# Reading a nanobody interface, one replacement at a time

The target is a CcdB family protein from Nevskia: MAQFRVYQNPRVAGRERIPFVLDVQSDVVELLPTRLVIPLVRDRLFPSRRIPRLNPGFSIKGHSVVLSPAEMGAVAASALVDPLADLSAQRTDIIAALDLLFTGI

The binder, a 119-residue nanobody, starts as: QVKLEESGGGLVQAGRSLRLSCAASEHILRLFGMGWFRQAPGKERESVAVIIIVVDHKSYADSVKGRFTISRDNAKKTLYLQMNSLKPEDTAVYYCAALEIGSLDGLSWGQGTQVTVSS

In silico complex, binder last:
Amino acid sequence: MAQFRVYQNPRVAGRERIPFVLDVQSDVVELLPTRLVIPLVRDRLFPSRRIPRLNPGFSIKGHSVVLSPAEMGAVAASALVDPLADLSAQRTDIIAALDLLFTGI
Amino acid sequence: QVKLEESGGGLVQAGRSLRLSCAASEHILRLFGMGWFRQAPGKERESVAVIIIVVDHKSYADSVKGRFTISRDNAKKTLYLQMNSLKPEDTAVYYCAALEIGSLDGLSWGQGTQVTVSS
């Protein structure tokens, strides 16, 4: 299973702002022809009201990006090819952001 | 918009157990997460237990860890809260909540089910 793998954003039109997407889909949701992804937004193009616990930052292929859980969406599973990075070691920060999005703190 | 209906509340003696159920109108695959919240009279609504379905992660409020267990049955579109070793301070209206994948309207809420724990 490729949970927490990073891919190039399959939507070409959005790549200036969102160069990458993070696959967060668990095994429980694996039967769909789609994957749930969270945008990784270029740090300098992220809204000025970044909330660090909701929008943790990462370095991907030398690019500074932040997680944007509020913009989560589905993409075709076939569009997610050639993983560029693996954020499994940062699972705790990613899950904490998702918990915050759900609970509102 | 997902509709949620809680059941299983009632009056129970301290130290006993109760199981809450929450039926959802949407398939689990459409949900980012589900959870149980509670509100005691005169207090703010608080999170009790949450499953973030997309990452298959459960979390609990400190006050219920080791006593309460959240679980779900995807085929039945049902969320459960097993409440063991109940205390008078667990008395509250318990609400089921869900967030649909892709929704920006915030949580959907059930109408709530009363749990009353007597000494």
């Amino acid at each position: 299973m490729a949970q927490f793998r990073v891919y190039q954003n399959p939507r070409v039109a959005g790549r200036e702002r969102i160069p990458f997407v993070l696959d967060v889909q668990s095994d429980v949701v694996e039967l769909l022809p789609t994957r749930l992804v969270i945008p990784l937004v270029r740090d300098r193009l992220f809204p000025s009201r970044r909330i660090p616990r909701l929008n943790p930052g990462f370095s991907i292929k030398g690019h500074s990006v932040v997680l944007s859980p509020a913009e989560m969406g589905a993409v075709a599973a076939s569009a997610l090819v050639d993983p560029l990075a693996d954020l499994s070691a940062q699972r705790t920060d990613i899950i904490a952001a998702l918990d915050l999005l759900f609970t509102g703190i | 918009q997902v509709k949620l209906e809680e059941s299983g509340g009632g009056l129970v003696q301290a130290g006993r157990s109760l199981r809450l159920s929450c039926a959802a109108s949407e398939h689990i695959l459409r949900l980012f997460g589900m959870g149980w919240f509670r509100q005691a009279p005169g207090k703010e609504r608080e999170s009790v237990a949450v499953i973030i379905i997309v990452v298959d992660h459960k979390s609990y409020a400190d006050s219920v860890k080791g006593r309460f267990t959240i679980s779900r049955d995807n085929a039945k579109k049902t969320l459960y809260l097993q409440m063991n070793s109940l205390k008078p301070e667990d008395t509250a209206v318990y609400y089921c909540a869900a967030l649909e994948i892709g929704s920006l309207d915030g949580l959907s809420w059930g109408q709530g089910t009363q749990v009353t724990v007597s000494s």

The best-known member of this family, CcdB of E. coli, is a toxin that poisons DNA gyrase. The site on the target is mostly greasy: L98, L101 and F102 lie in helices, L36 in a strand, and V24, V28, V29, L32 and M72 in loops. Polar groups sit among them, notably Q25, S26, T34 and the acidic D99. In the starting model, the binder's F32, F37, V50, I52, L99 and L107 all pack against the target's F102. V54 pairs backbone to backbone with S26, and V55 lies against V24 and L98.

Structures and binding changes alike are computed here; nobody has measured them. Each design below alters the best one so far, called the template.

## Design 1: L99Y

Does L99Y improve complementarity at the interface with the target? No, binding is predicted to worsen, and the template stays as it was. L99 sits in CDR3 and packs on the target's F102. With tyrosine there, the model no longer places the residue reliably. Tyrosine is larger and carries a polar hydroxyl, but an aromatic ring can also pack against phenylalanine, so the contacts alone don't explain the loss.

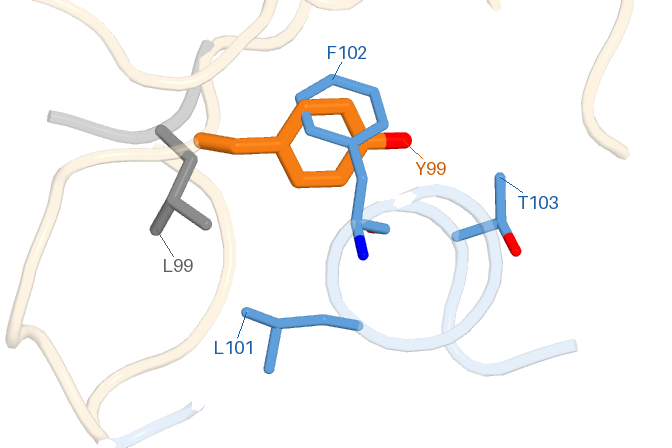
L99Y laid onto the earlier design's pose, with the old side chain gray, the new one orange and the target's L101, F102 and T103 blue. In every panel, a dashed line is a polar contact in that particular model; the discussion ignores those that don't recur across predictions.

## Design 2: G35N, V55Y, G102E

Any predicted binding penalty from G35N, V55Y and G102E together? Yes, a penalty, so the template is kept. In CDR1, G35 only grazes F102; in CDR2, V55 packs on V24 and L98; in CDR3, G102 lies at the edge of M72. None of the three new residues gets a dependable position. Each is bulkier than the one it replaces, and glutamate also brings charge close to a greasy methionine, which may be part of the trouble. Which replacement matters most can't be told.

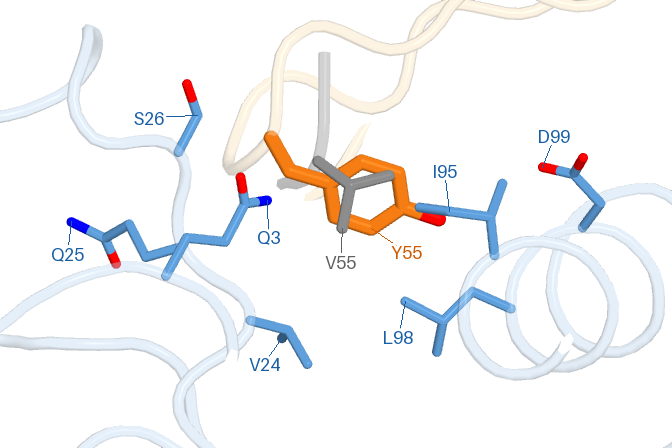
Close-up of V55Y with the target's Q3, V24, Q25, S26, I95, L98 and D99.

## Design 3: L29F, G33H, G102L

Could you give me your best estimate of whether L29F, G33H and G102L together strengthen, weaken or preserve binding to the target? They weaken it, by this estimate, and the template is unchanged. L29 in CDR1 packs on V29 and L32, while G33 in CDR1 and G102 in CDR3 have only marginal contact with F102 and M72. The model gives no trustworthy placement for the replacements. All three add bulk, two of them where glycine had no side chain at all, so crowding is a reasonable suspicion.

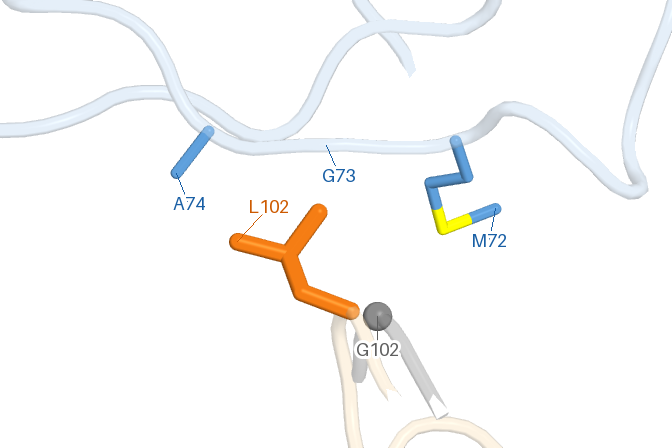
G102L laid onto the earlier design's pose, near the target's M72, G73 and A74.

## Design 4: G33P

Does G33P confer improved recognition of the target? No, recognition is predicted to worsen, and the template holds. This replacement stands alone, so the result belongs to position 33. Glycine here, in CDR1, makes slight contact with F102; proline's position can't be modelled with confidence. Proline is both bulkier and stiffer than glycine, and the loop probably tolerates neither change well.

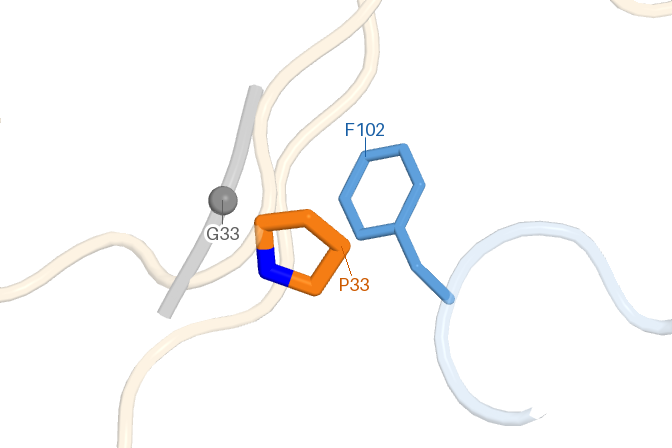
G33P laid onto the earlier design's pose, beside the target's F102.

## Design 5: I52T, D56G, A97I

Assess whether the I52T, D56G, A97I variant is likely to gain or lose affinity for the target. It is predicted to lose affinity, and the template carries on. I52 in CDR2 packs on L98, D99 and F102, D56 in the same loop packs on V28, and A97 in CDR3 lightly meets F102. The new residues have no settled contacts. Threonine is smaller and more polar than isoleucine, a likely poor trade beside L98 and F102, though the other two replacements may share the blame.

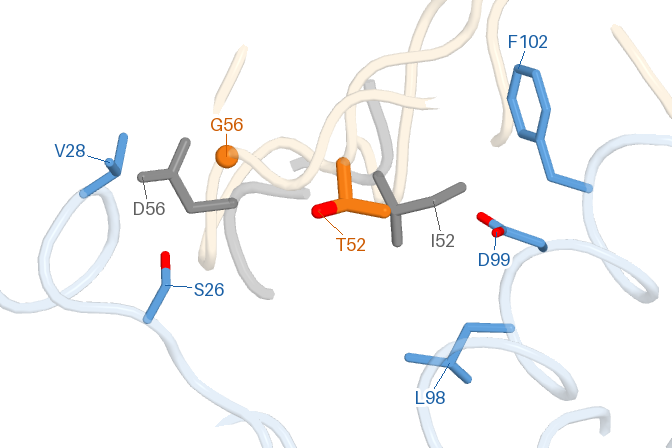
I52T and D56G laid onto the earlier design's pose, with the target's S26, V28, L98, D99 and F102.

## Design 6: F32Y, V55A, H57L

Estimate whether F32Y, V55A and H57L together improve, impair, or maintain binding. They are predicted to impair it, leaving the template in place. F32 in CDR1 packs on M72, L98, L101 and F102; in CDR2, V55 covers V24 and L98, and H57 rests on I95. After the change, the model is unsure of all three. Tyrosine puts a hydroxyl into a greasy cluster and alanine covers less surface than valine, so either could cost contact; the trial doesn't separate them.

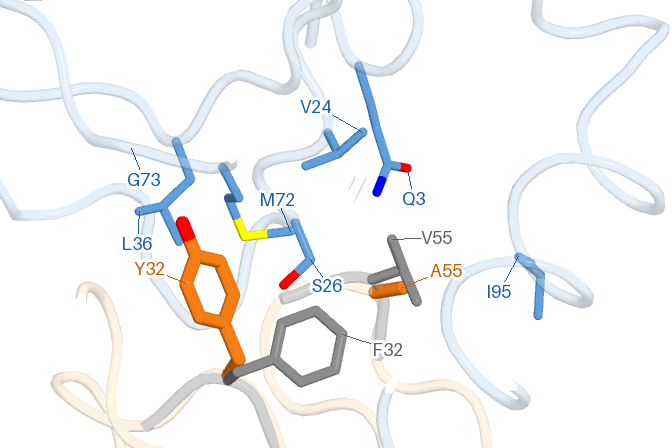
F32Y and V55A laid onto the earlier design's pose, with the target's Q3, V24, S26, L36, M72, G73 and I95.

## Design 7: L29I, I52V, A97G

Does the set L29I, I52V, A97G improve complementarity at the interface with the target? No, binding is predicted to worsen, and the template remains. These are mild replacements: L29 in CDR1 packs on V29 and L32, I52 in CDR2 on L98, D99 and F102, and A97 in CDR3 just reaches F102. Still, no firm placement comes out for any of them. Valine and glycine are each smaller than what they replace, so some greasy contact may be lost, but that is a thin explanation.

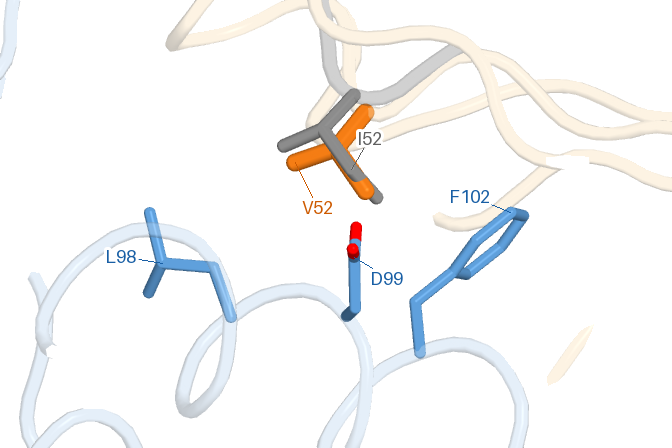
Close-up of I52V with the target's L98, D99 and F102.

## Design 8: S59R, L107N

Any predicted binding penalty from S59R and L107N together? None; it's a bonus, and both replacements join the template. S59, in CDR2, hardly meets D99, whereas R59 packs on it and forms a salt bridge. L107, in CDR3, packs on F102; N107 still does, and its side chain adds a hydrogen bond to F102's backbone. Elsewhere L99 gains L101 while F37 loses F102. Opposite charges meeting at D99 probably help, but the two replacements arrive together and share the credit.

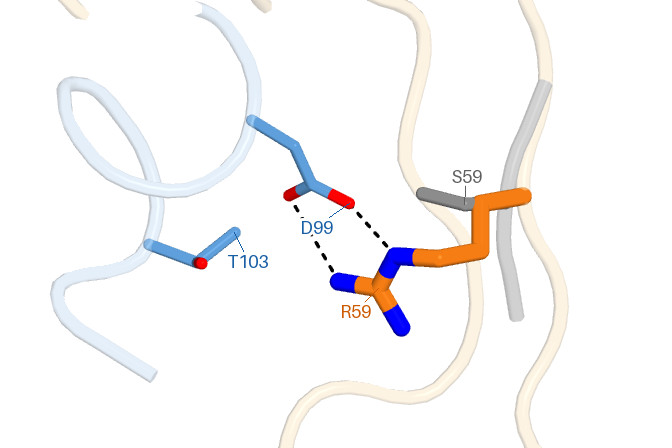
Close-up of S59R with the target's D99 and T103.

## Design 9: F32L, G33F

Could you give me your best estimate of whether F32L with G33F strengthens, weakens or preserves binding to the target? It weakens binding by a wide margin, by this estimate, so the template keeps F32 and G33. F32 packs on M72, L98, L101 and F102, and its neighbor G33 only skims F102. Neither new residue is placed with any certainty. The pair shifts bulk from one CDR1 position to the next, and a large ring at 33 is probably hard to fit, though F32L may contribute as well.

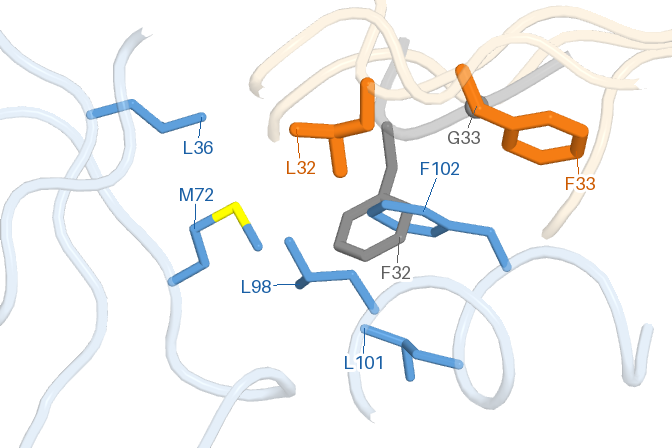
Close-up of F32L and G33F with the target's L36, M72, L98, L101 and F102.

## Design 10: F32M

Does F32M confer improved recognition of the target? Yes, recognition is predicted to improve greatly, and M32 enters the template. The replacement is alone, so the gain is its own. M32 packs on the same four residues as F32 did: M72, L98, L101 and F102. V55 also picks up I95. Methionine is greasy like phenylalanine but more flexible, which may let it settle better, yet the nearly identical contacts don't account for so large a gain.

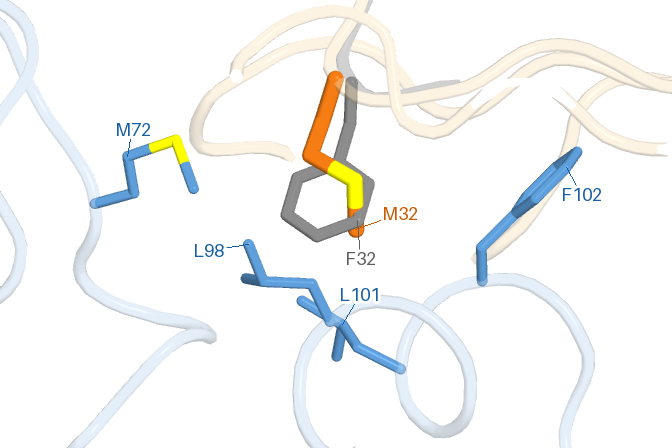
Close-up of F32M with the target's M72, L98, L101 and F102.

## Design 11: I52L, V54R, E100R

Assess whether the I52L, V54R, E100R variant is likely to gain or lose affinity for the target. It is predicted to gain affinity, and all three replacements are carried forward. In CDR2, V54 has its backbone pairing with S26 and packs on L36 and M72. R54 keeps the pairing, and its side chain adds hydrogen bonds to Q25, T34 and T34's backbone while packing on Q25, L32 and L36. L52 keeps only L98 of I52's contacts, and position 100 in CDR3 has no steady contact either way. The new hydrogen bonds are the likeliest reason, though the three came together.

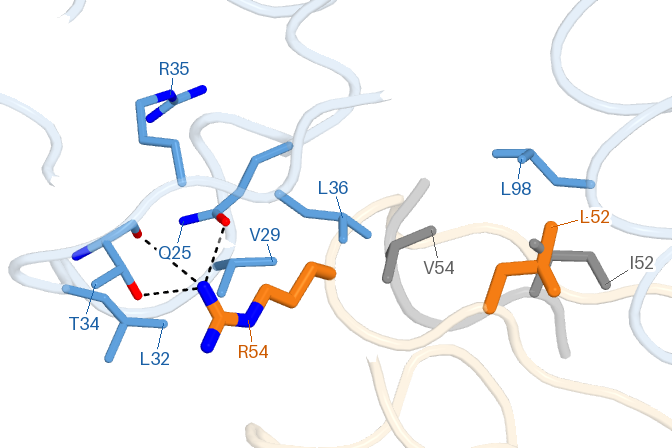
Close-up of V54R and I52L with the target's Q25, V29, L32, T34, R35, L36 and L98.

## Design 12: G33E, V55D, N107Y

Estimate whether G33E, V55D and N107Y together improve, impair, or maintain binding. They are predicted to impair it severely, and the template stands. G33 lies close to F102; V55 packs on V24 and I95 and bonds to Q3 through its backbone; N107 packs on F102 and bonds to its backbone. None of the replacements has a reliable place. Two of them put negative charge beside greasy residues, a plausible cause, but the shares can't be divided.

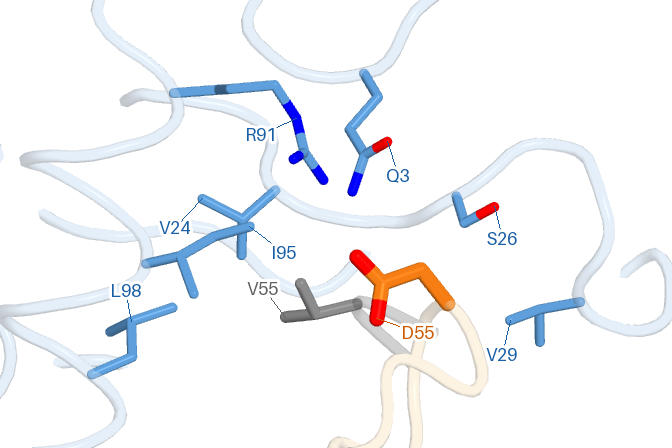
V55D laid onto the earlier design's pose, with the target's Q3, V24, S26, V29, R91, I95 and L98.

## Design 13: R54K

Does R54K improve complementarity at the interface with the target? No, binding is predicted to worsen sharply, and R54 stays in the template. K54 keeps the backbone pairing with S26 and its packing on Q25 and L36, but loses L32 and every side-chain hydrogen bond to Q25 and T34. V55 also loses I95, and I101 loses G73. Both side chains are positively charged, so charge alone evidently isn't enough in this model; arginine's greater capacity for hydrogen bonds probably matters.

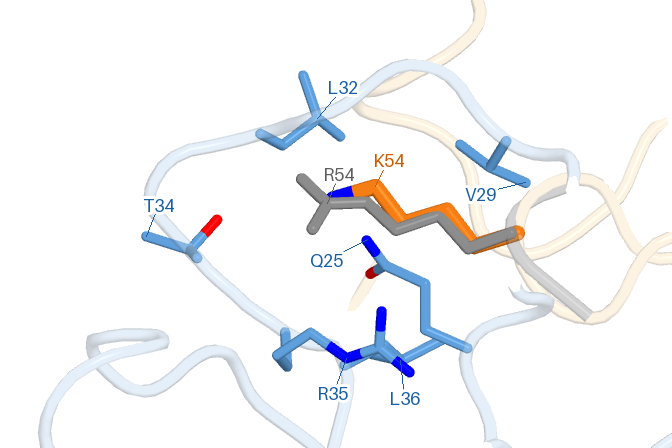
Close-up of R54K with the target's Q25, V29, L32, T34, R35 and L36.

## Design 14: R54H, L99Y, G102D

Any predicted binding penalty from R54H, L99Y and G102D together? Yes, a heavy one, and the template is untouched. R54 holds Q25, S26 and T34, L99 packs on L101 and F102, and G102 sits at the fringe of M72. All three replacements are left without a clear position. Histidine is shorter than arginine and unlikely to replace its whole set of bonds, but the other two could also be costly.

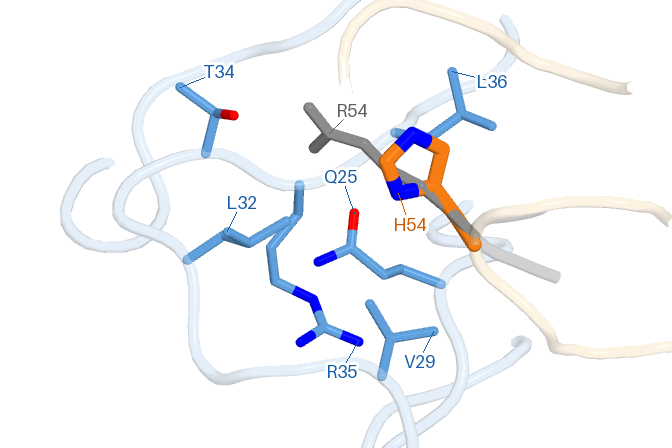
R54H laid onto the earlier design's pose, with the target's Q25, V29, L32, T34, R35 and L36.

## Design 15: M32R, V50A

Could you give me your best estimate of whether M32R with V50A strengthens, weakens or preserves binding to the target? It weakens binding severely, by this estimate, and the template keeps M32 and V50. M32 packs on M72, L98 and L101, and V50 in CDR2 on F102. The model can't settle either new side chain. A charged arginine among greasy residues is probably unfavorable, and alanine offers F102 less surface than valine; the two effects aren't separated.

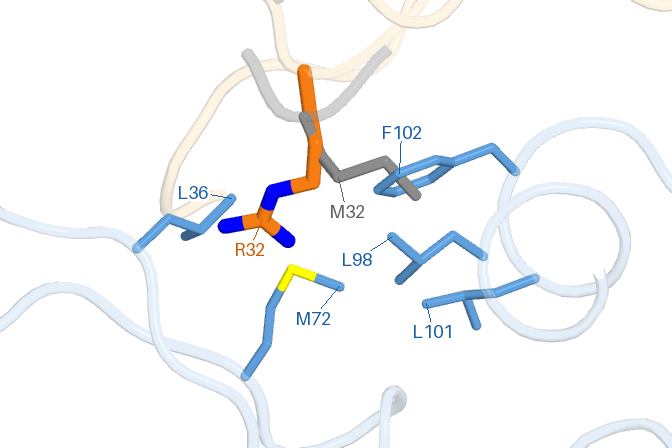
Close-up of M32R with the target's L36, M72, L98, L101 and F102.

## Design 16: R54V

Does R54V confer improved recognition of the target? No, recognition is predicted to worsen greatly, so R54 is retained. V54 keeps the backbone pairing with S26 and packs on L36 and M72, but the side-chain bonds to Q25 and T34 vanish. L52 gains F102 and V55 gains L98, while V55 loses Q3 and I95, and L29 loses L32. Valine has no polar group with which to replace the lost bonds, the likeliest cause of the drop.

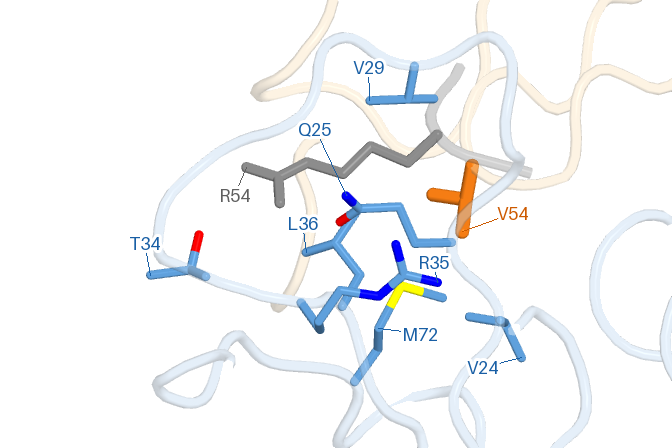
Close-up of R54V with the target's V24, Q25, V29, T34, R35, L36 and M72.

## Design 17: A98K

Assess whether the A98K variant is likely to gain or lose affinity for the target. It is predicted to lose a great deal, and A98 remains in the template. This CDR3 alanine comes only just within reach of F102, and the lysine has no dependable pose. A long, charged side chain probably suits the greasy surroundings of F102 poorly.

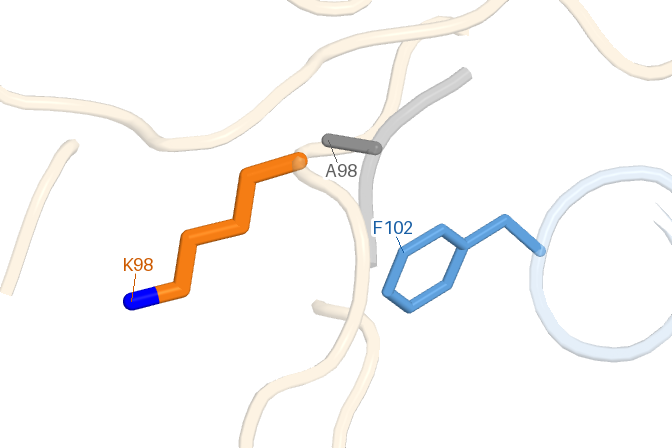
Close-up of A98K with the target's F102.

## Design 18: I28L, G33A, L99Y

Estimate whether I28L, G33A and L99Y together improve, impair, or maintain binding. They are predicted to improve it, and all three enter the template. Position 28 in CDR1 has no steady contact before or after. A33 now packs on F102, and Y99 packs on L101 and F102 just as L99 did, while L52 loses L98. Alanine's small methyl group probably adds greasy contact without crowding, but the gain belongs to the trio.

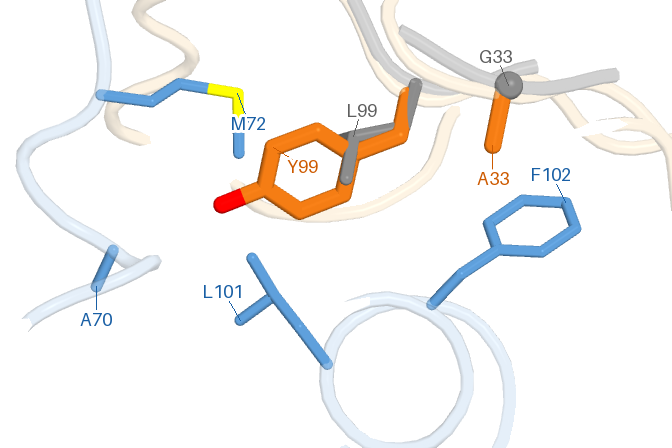
Close-up of L99Y and G33A with the target's A70, M72, L101 and F102.

## Design 19: R59S, A97L, N107L

Does the set R59S, A97L, N107L improve complementarity at the interface with the target? No, binding is predicted to worsen greatly, and the template is kept. S59 still hydrogen-bonds to D99, but the salt bridge is gone. L97 and L107 have no steady contact, where A97 and N107 both packed on F102. F37 and V50 lose F102 too. Losing the charge pair and so much contact with F102 fits the drop, without showing which replacement starts it.

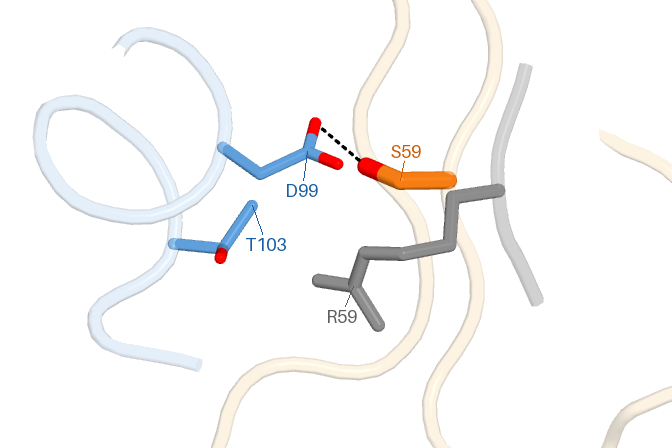
Close-up of R59S with the target's D99 and T103.

## The best design and what this target wants

The best design overall is the template completed by design 18, predicted to bind far better than the start: QVKLEESGGGLVQAGRSLRLSCAASEHLLRLMAMGWFRQAPGKERESVAVILIRVDHKRYADSVKGRFTISRDNAKKTLYLQMNSLKPEDTAVYYCAAYRIGSLDGNSWGQGTQVTVSS

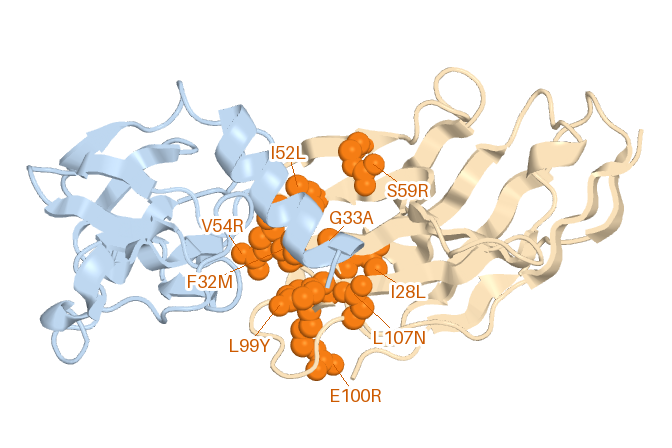
The whole final complex, with the target pale blue, the binder pale orange and the side chains that differ from the start shown as orange spheres.

The predictions favor a binder that surrounds the target's F102 with snug, mostly greasy contacts and adds polar groups where the target can answer them. Here A33, F37, V50, A97, Y99 and N107 all meet F102.

Position 54 has the clearest case. It wants arginine, which reaches Q25 and T34; lysine and valine, each tried alone, are predicted to be far worse. Position 32 wants a flexible, greasy side chain: methionine alone brings a large predicted gain, while tyrosine, leucine and arginine do poorly in company with other replacements. Position 59 seems to want a positive charge facing D99, though its changes were never isolated.

Position 33 should stay small. Proline fails alone, larger residues fail in groups, and alanine succeeds in one. Keep 98 small too, since lysine alone is heavily penalized. Valine at 55, alanine at 97 and glycine at 102 look worth keeping, as every replacement there came in a losing group. Asparagine at 107 fits F102, with the same doubt.

Position 99 depends on its surroundings: tyrosine loses alone in the starting design, yet belongs to a winning trio later. What to avoid, then, is charge set against greasy residues, bulk where the loop is tight, and the loss of arginine's bonds at 54.